Q: The target is a bifunctional deaminase-reductase domain protein: MGVLVYSAITSLDGYIADEKGNFDWAVPDAQVHAFINDLERSAGTYLYGRRMYETMAGWDDPEALPDQSPLSEEFSEIWRSADKVVYSTTLEAVSTARTRMEREFDPEAVHRMKAAAKRDLIVGGPGLAEHAFRARLVDECHLFVTPVVVGGGTRALPDGLRLDLELLAERRFDAGTVYLRYRVRNSDVAGAERNL

The starting nanobody is: EVQLVESGGGVVQPGGSLRLSCAASGFTFSLNFMYWYRQAAGIERELIASIDNDGDADYVDSVKGRFTISRDNSENTMYLQMNSLRAEDTGLYYCATVQKMSNFAVRVWGQGTLVTVSS

Structure prediction before any mutation:
């Protein structure tokens, strides 16, 4: 059974983009980028909404990466090797390798996908992730908390949803970013289920 | 594939003007912030202007009042109008955007266009 991971680089106050939609401060340095590549090297499947997919599609062509750094080349290989599932009612077609389109986010279909998966799944973008969180499908939350306060914008985590978490790991990076790995306790409603 | 292609660089005298263009493709241009950077010889690239998806602009102090960034979302093109050019403005000018990568972002660059301000 594969683990469904939500992963995000956030401001200290919990945003992936500011009020103007800027996320320039979330561009990782080499230390953080290498760590993300290590984490995602084991990913088998990416789940995207349309907007996130269109942003990521450029990784499909390693010769089209203007930033020809070794870290970007490695991430392109990781991304090309994984399956992609794109959830959209408006996208006409997909052109990237190992990519398929679904018209609706179906929690039962995602649950079967997790059960069949041999590698981890990563949900990209807070919009699609909110559907996965509300369906109790997200197993882990990986946050890269940057030393920036932006005061508003696009929330990294679902609004109006209580999540109970267990800390599994943490790491401090030299420039002040902190990685936090949490297990999501999906069996709980406002508290732990007694299953004794 | 994401592509950013700058044009409009050239040689100009001090006090002159140039208009740079950045043609963008391979992403939803209207949903992305766009940036101009410049690189003088022996110096790291520096951000000089940015424009959000609504057309609101920001500038560094050294170009404020002389440079104007703009965008045409129907043509997928960003512009930099450079007036009152100085010798210190000489360098390679790059357009850039930031693209999502799974759970973080990467900056994507054009190839650059050369601006030379000399008498």
């Amino acid at each position: 059974m594969g683990v469904l991971v939500y992963s995000a680089i956030t401001s200290l106050d919990g945003y992936i983009a500011d009020e103007k939609g800027n996320f320039d401060w979330a561009v990782p340095d080499a230390q953080v980028h290498a760590f993300i590549n290590d984490l995602e090297r084991s990913a088998g499947t990416y789940l995207y909404g349309r907007r996130m997919y269109e942003t990521m599609a450029g990784w499909d062509d390693p010769e089209a990466l203007p930033d020809q750094s070794p870290l970007s080349e490695e991430f392109s290989e990781i991304w090309r090797s994984a399956d992609k599932v794109v959830y959209s009612t408006t996208l006409e077609a997909v052109s990237t390798a190992r990519t398929r389109m679904e018209r609706e986010f179906d929690p039962e279909a995602v649950h079967r996908m997790k059960a069949a998966a041999k590698r981890d799944l990563i949900v990209g973008g807070p919009g699609l992730a909110e559907h996965a969180f509300r369906a109790r499908l997200v197993d882990e939350c990986h946050l890269f908390v940057t030393p920036v306060v932006v005061g508003g914008g696009t929330r990294a985590l679902p609004d109006g949803l209580r999540l109970d978490l267990e800390l599994l790991a943490e790491r401090r990076f030299d420039a002040g970013t902190v990685y936090l790995r949490y297990r999501v306790r999906n069996s709980d409603v406002a508290g732990a289920e007694r299953n004794l | 594939e994401v592509q950013l292609v700058e044009s409009g660089g050239g040689v100009v005298q001090p006090g002159g003007s140039l208009r740079l263009s950045c043609a963008a493709s391979g992403f939803t241009f209207s949903l992305n912030f766009m940036y101009w950077y410049r690189q003088a010889a022996g110096i790291e690239r520096e951000l000089i202007a940015s424009i959000d998806n609504d057309g609101d602009a920001d500038y560094v102090d050294s170009v404020k009042g002389r440079f104007t960034i703009s965008r045409d979302n129907s043509e997928n093109t960003m512009y930099l109008q450079m007036n009152s050019l100085r010798a210190e403005d000489t360098g390679l000018y790059y357009c850039a955007t930031v693209q999502k990568m799974s759970n973080f972002a990467v900056r994507v660059w054009g190839q650059g266009t050369l601006v030379t301000v000399s008498s």

A: All structures and outcomes here are computed predictions, not experimental measurements.

Q: Numbering each chain sequentially, the first step changes binder M to V at position 101 and F to Y at 104, in CDR3. Their original contacts are uncertain because the starting design has no reliable pose. Does this hurt predicted binding?

A: Yes, it suffers, so the parent sequence stays. The variant cannot be placed reliably either, so contacts offer no explanation.

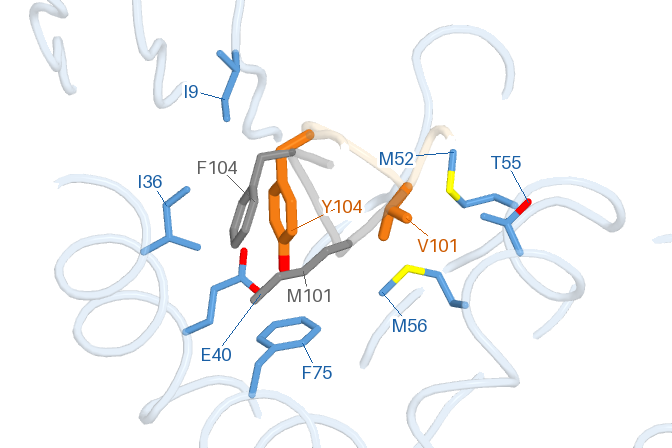
M to V at 101 and F to Y at 104 with target I9, I36 and M56; old side chains are gray, new ones orange and target residues blue. Only one of the repeated predictions is pictured each time, with dashes for its possible hydrogen bonds; the discussion ignores those that don't recur across predictions.

Q: Does S to N at position 102, whose contacts are also uncertain, tighten or loosen the modelled complex?

A: It tightens it, and the mutation is kept. A credible pose emerges, with N102 hydrogen bonding to target E40 and Y48 and resting against Y46. The amide probably reaches polar partners that serine cannot.

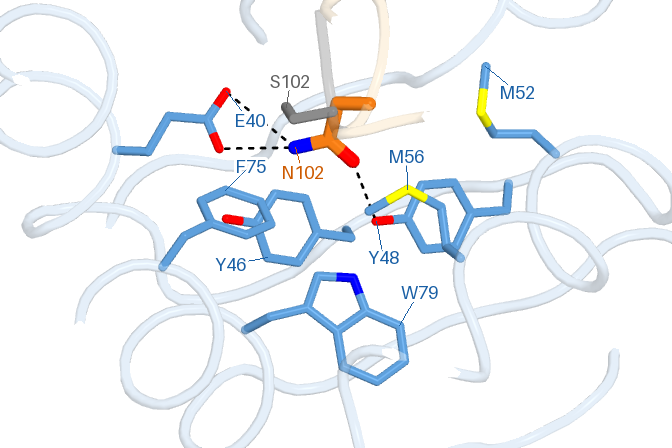
S to N at 102, with target E40, Y46 and Y48.

Q: Next come K to R at position 100, N to F at 103, F to L at 104 and A to P at 105. On the target, K100 touches F23, T55 and W59; N103 bonds to the S7 and G125 backbones; F104 meets S7, I9, I36 and F144; and A105 meets F23 and V27. True or false: this variant would outperform the parent sequence.

A: True, it is predicted to, and all four carry forward. F103 takes over the largely hydrophobic pocket of target S7, A8, I9, I36 and F144, while L104 meets target P28 and H33. R100 bonds to the target's I16 backbone, and P105 adds target I9 and A26. Better packing and a stiffer loop may outweigh lost hydrogen bonds, including that to target E40, but no single mutation can be credited.

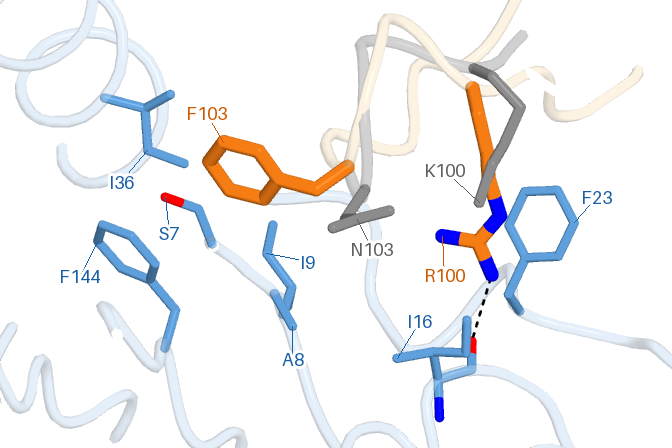
N to F at 103 and K to R at 100, with target I9, I16, F23, I36 and F144.

Q: Binder N102 bonds to target Y48 amid Y46, M56 and F75. Rate N to R at position 102 as positive, negative or null for predicted affinity.

A: Strongly negative, most likely, so asparagine stays. No dependable pose remains, perhaps because a long, charged side chain cannot fit among those rings.

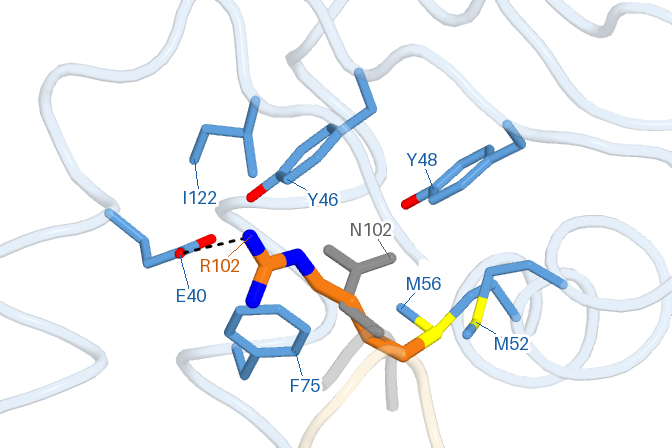
N to R at 102, with target Y46, Y48, M56 and F75.

Q: In CDR1, F33 lies against target K20 and N22. Does F to Y at position 33 enhance binding?

A: No, predicted binding is about the same, and the mutation is dropped. Tyrosine keeps those neighbours, though binder Y35 loses its bond to target N22. The hydroxyl seems to add little.

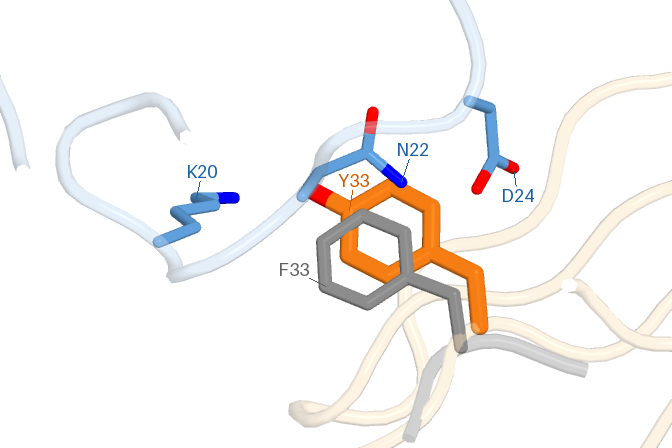
F to Y at 33, with target K20 and N22.

Q: Binder R100 bonds to the target's I16 backbone, leans on target F23 and bonds through its own backbone to target W59. Is R to A at position 100 worse than the parent sequence?

A: Yes, it is predicted to be far worse and is discarded. The pose becomes uncertain, plausibly because alanine lacks arginine's reach and hydrogen-bonding tip.

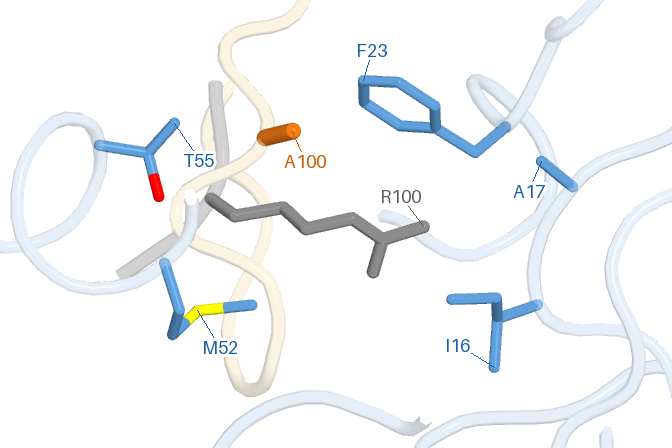
R to A at 100, with target I16 and F23.

Q: Take R to P at position 100 with R to M at 107, where arginine only grazes target D24 and V27. Before I order this pair, does it hurt binding?

A: Yes, predicted binding suffers badly, with no trustworthy pose, so neither is kept. Proline cannot donate either of R100's hydrogen bonds, a possible cause, though the mutations are not separated.

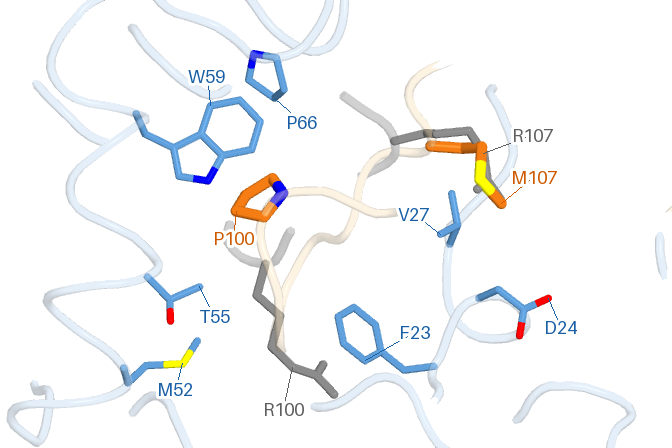
R to P at 100 and R to M at 107, with target F23, D24, V27 and W59.

Q: Now consider F to V at position 33, Y to R at 35, M to L at 101 and L to Y at 104. F33 touches target K20 and N22; Y35 bonds to target N22 and D24; M101 meets target M56, W59, S72 and F75; and L104 meets target P28 and H33. Does the modelled complex tighten or loosen?

A: It loosens greatly, and the parent sequence stands. Several contact patches change at once and no clear pose survives, so blame cannot be assigned.

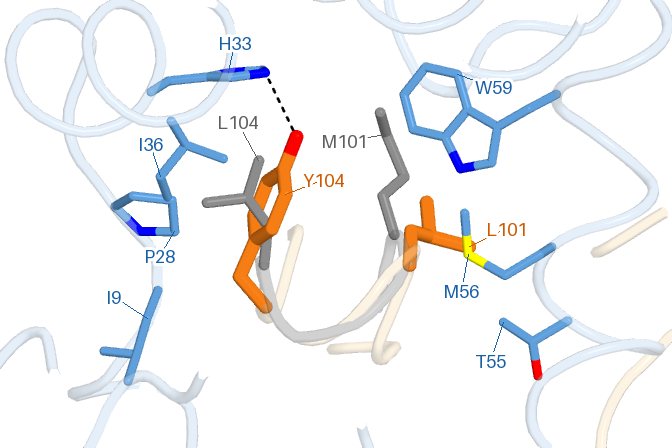
L to Y at 104 and M to L at 101, with target P28, H33, M56 and W59.

Q: Binder L31 has no lasting target contact, and Q99 just brushes target F23 and W59. True or false: L to D at position 31 with Q to L at 99 would outperform the parent sequence.

A: True in the predictions, and both are kept. D31 still has no steady partner, L99 skims target F23, and binder F33 gains target G21. These small shifts do not really explain the gain.

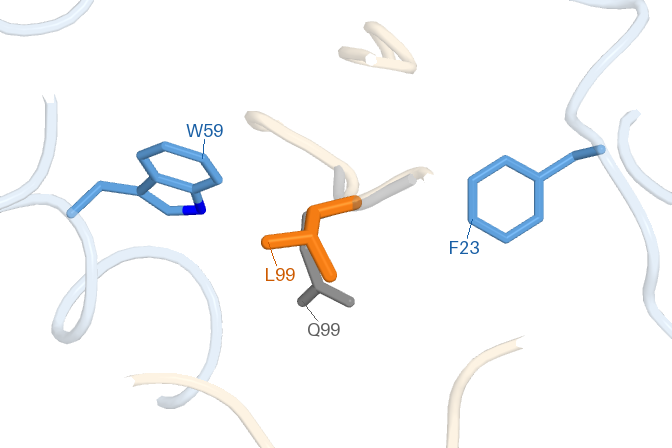
Q to L at 99, with target F23 and W59.

Q: Binder V106 scarcely reaches target V27 and S72. Is V to I at position 106 positive, negative or null for predicted affinity?

A: Positive, most likely, and it carries forward. I106 settles against target P66 and D67, suggesting that the extra carbon helps it reach that loop. Binder L99 also gains P66, and binder D58 replaces D52 in a salt bridge to target K20.

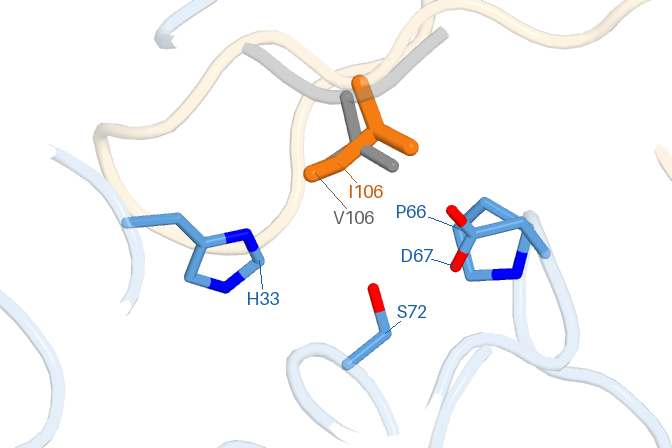
V to I at 106, with target P66, D67 and S72.

Q: This step has Y to K at position 35, P to W at 105, I to R at 106 and R to F at 107. Y35 contacts target N22 and D24; P105, target F23, A26 and V27; I106, target P66 and D67; and R107, target D24 and V27. Does it enhance binding?

A: No, predicted binding falls sharply, and all four are dropped. The binder has no convincing placement. Tryptophan may crowd proline's niche, but any of the mutations could contribute.

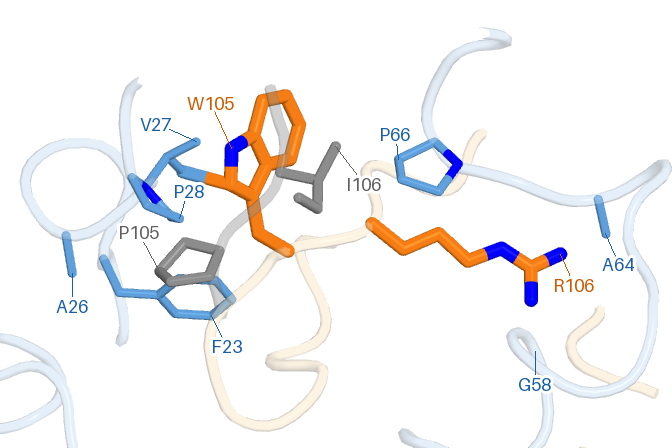
P to W at 105 and I to R at 106, with target F23, A26, V27 and P66.

Q: What about F to Y at position 33, F to P at 103, P to A at 105 and R to Y at 107? F33 covers target K20 to N22, F103 fills its pocket, and P105 and R107 both touch target V27. Is this worse than the parent sequence?

A: Yes, it is computed to be worse, so none is kept. P103 touches target I36, E40 and F75 but misses S7, A8, I9 and F144, while A105 retains proline's partners. The vacated pocket is a likely cost, though Y107 also loses the bond to target D24.

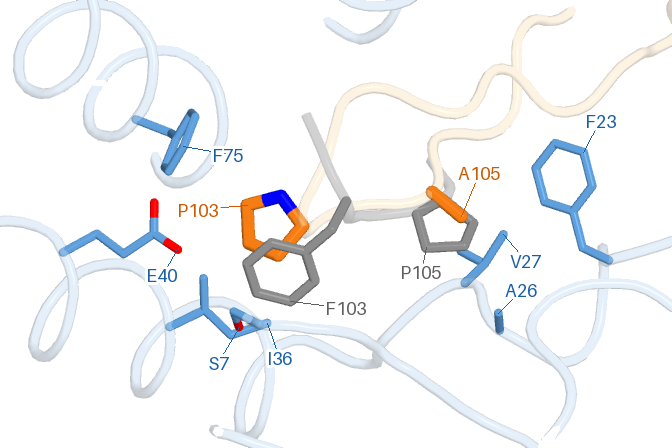
F to P at 103 and P to A at 105, with target F23, V27, I36 and E40.

Q: Binder L104 rests on target H33 and I36. Before it goes on the order sheet, does L to Y at position 104 alone hurt binding?

A: No, it is predicted to be essentially neutral, and leucine stays. Tyrosine bonds to target H33 and adds I9, P28 and W59, but losses elsewhere, including binder D58's salt bridge, may offset that.

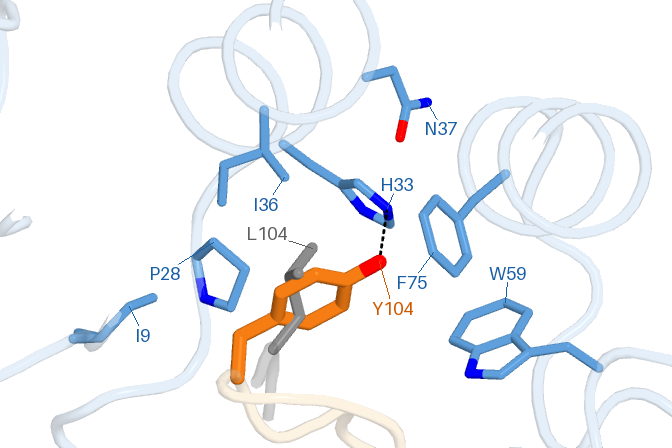
L to Y at 104, with target P28, H33, I36 and W59.

Q: Binder R107 bonds to the target's D24 backbone and lies along V27. Does R to N at position 107 tighten or loosen the modelled complex?

A: It loosens it, so arginine stays. Asparagine hardly contacts target V27 and loses the backbone bond, probably because it is too short.

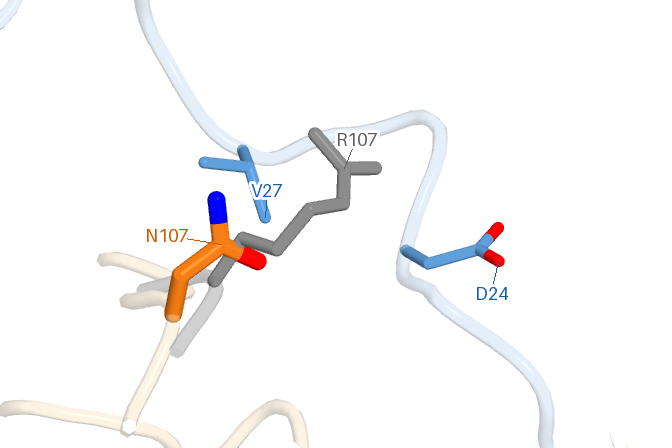
R to N at 107, with target D24 and V27.

Q: In CDR2, D58 pairs with target K20. True or false: D to R at position 58 would outperform the parent sequence.

A: False, it is expected to underperform and is dropped. R58 finds no stable partner, as might be expected when its charge matches lysine's. New salt bridges, from binder D52 to target K20 and binder R45 to target D67, apparently do not compensate.

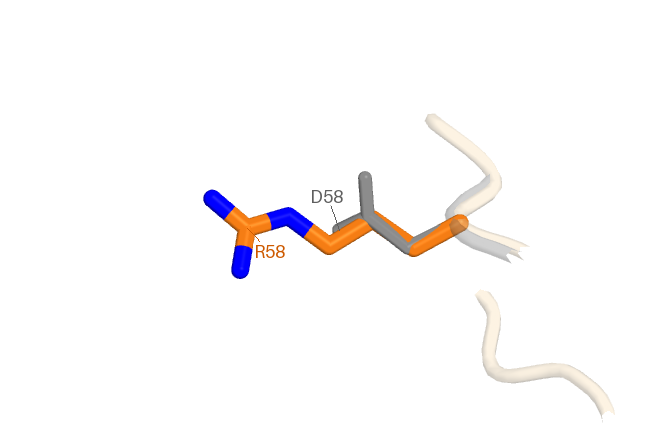
D to R at 58, with the old binder overlaid on the new pose and no target residue near enough to draw.

Q: Which design is best overall?

A: The one from the V to I step, predicted to bind far better than the start, with a confidently modelled interface: EVQLVESGGGVVQPGGSLRLSCAASGFTFSDNFMYWYRQAAGIERELIASIDNDGDADYVDSVKGRFTISRDNSENTMYLQMNSLRAEDTGLYYCATVLRMNFLPIRVWGQGTLVTVSS

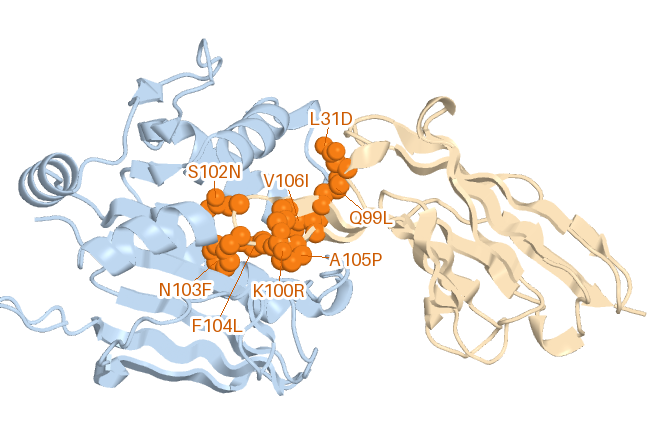
The final complex, with the target pale blue, the binder pale orange and side chains that differ from the start as orange spheres.

Q: What does this target want from a binder?

A: The predictions favor an interface carried by CDR3. They prefer long arginines at 100 and 107 to reach the target's backbone, and a compact amide at 102 for target Y48. The favored loop also has an aromatic ring at 103 in the pocket by target I9 and F144, with nonpolar packing from M101, P105 and I106, though of these only isoleucine is assessed alone. Outside CDR3, rings at 33 and 35 and an acid at 58 meet the target's K20 to D24 stretch.

Tyrosine is tolerated at 33 or 104 without predicted gain. The predictions argue against shortening either arginine, placing arginine at 102 or 58, and combinations that remove the ring from the pocket.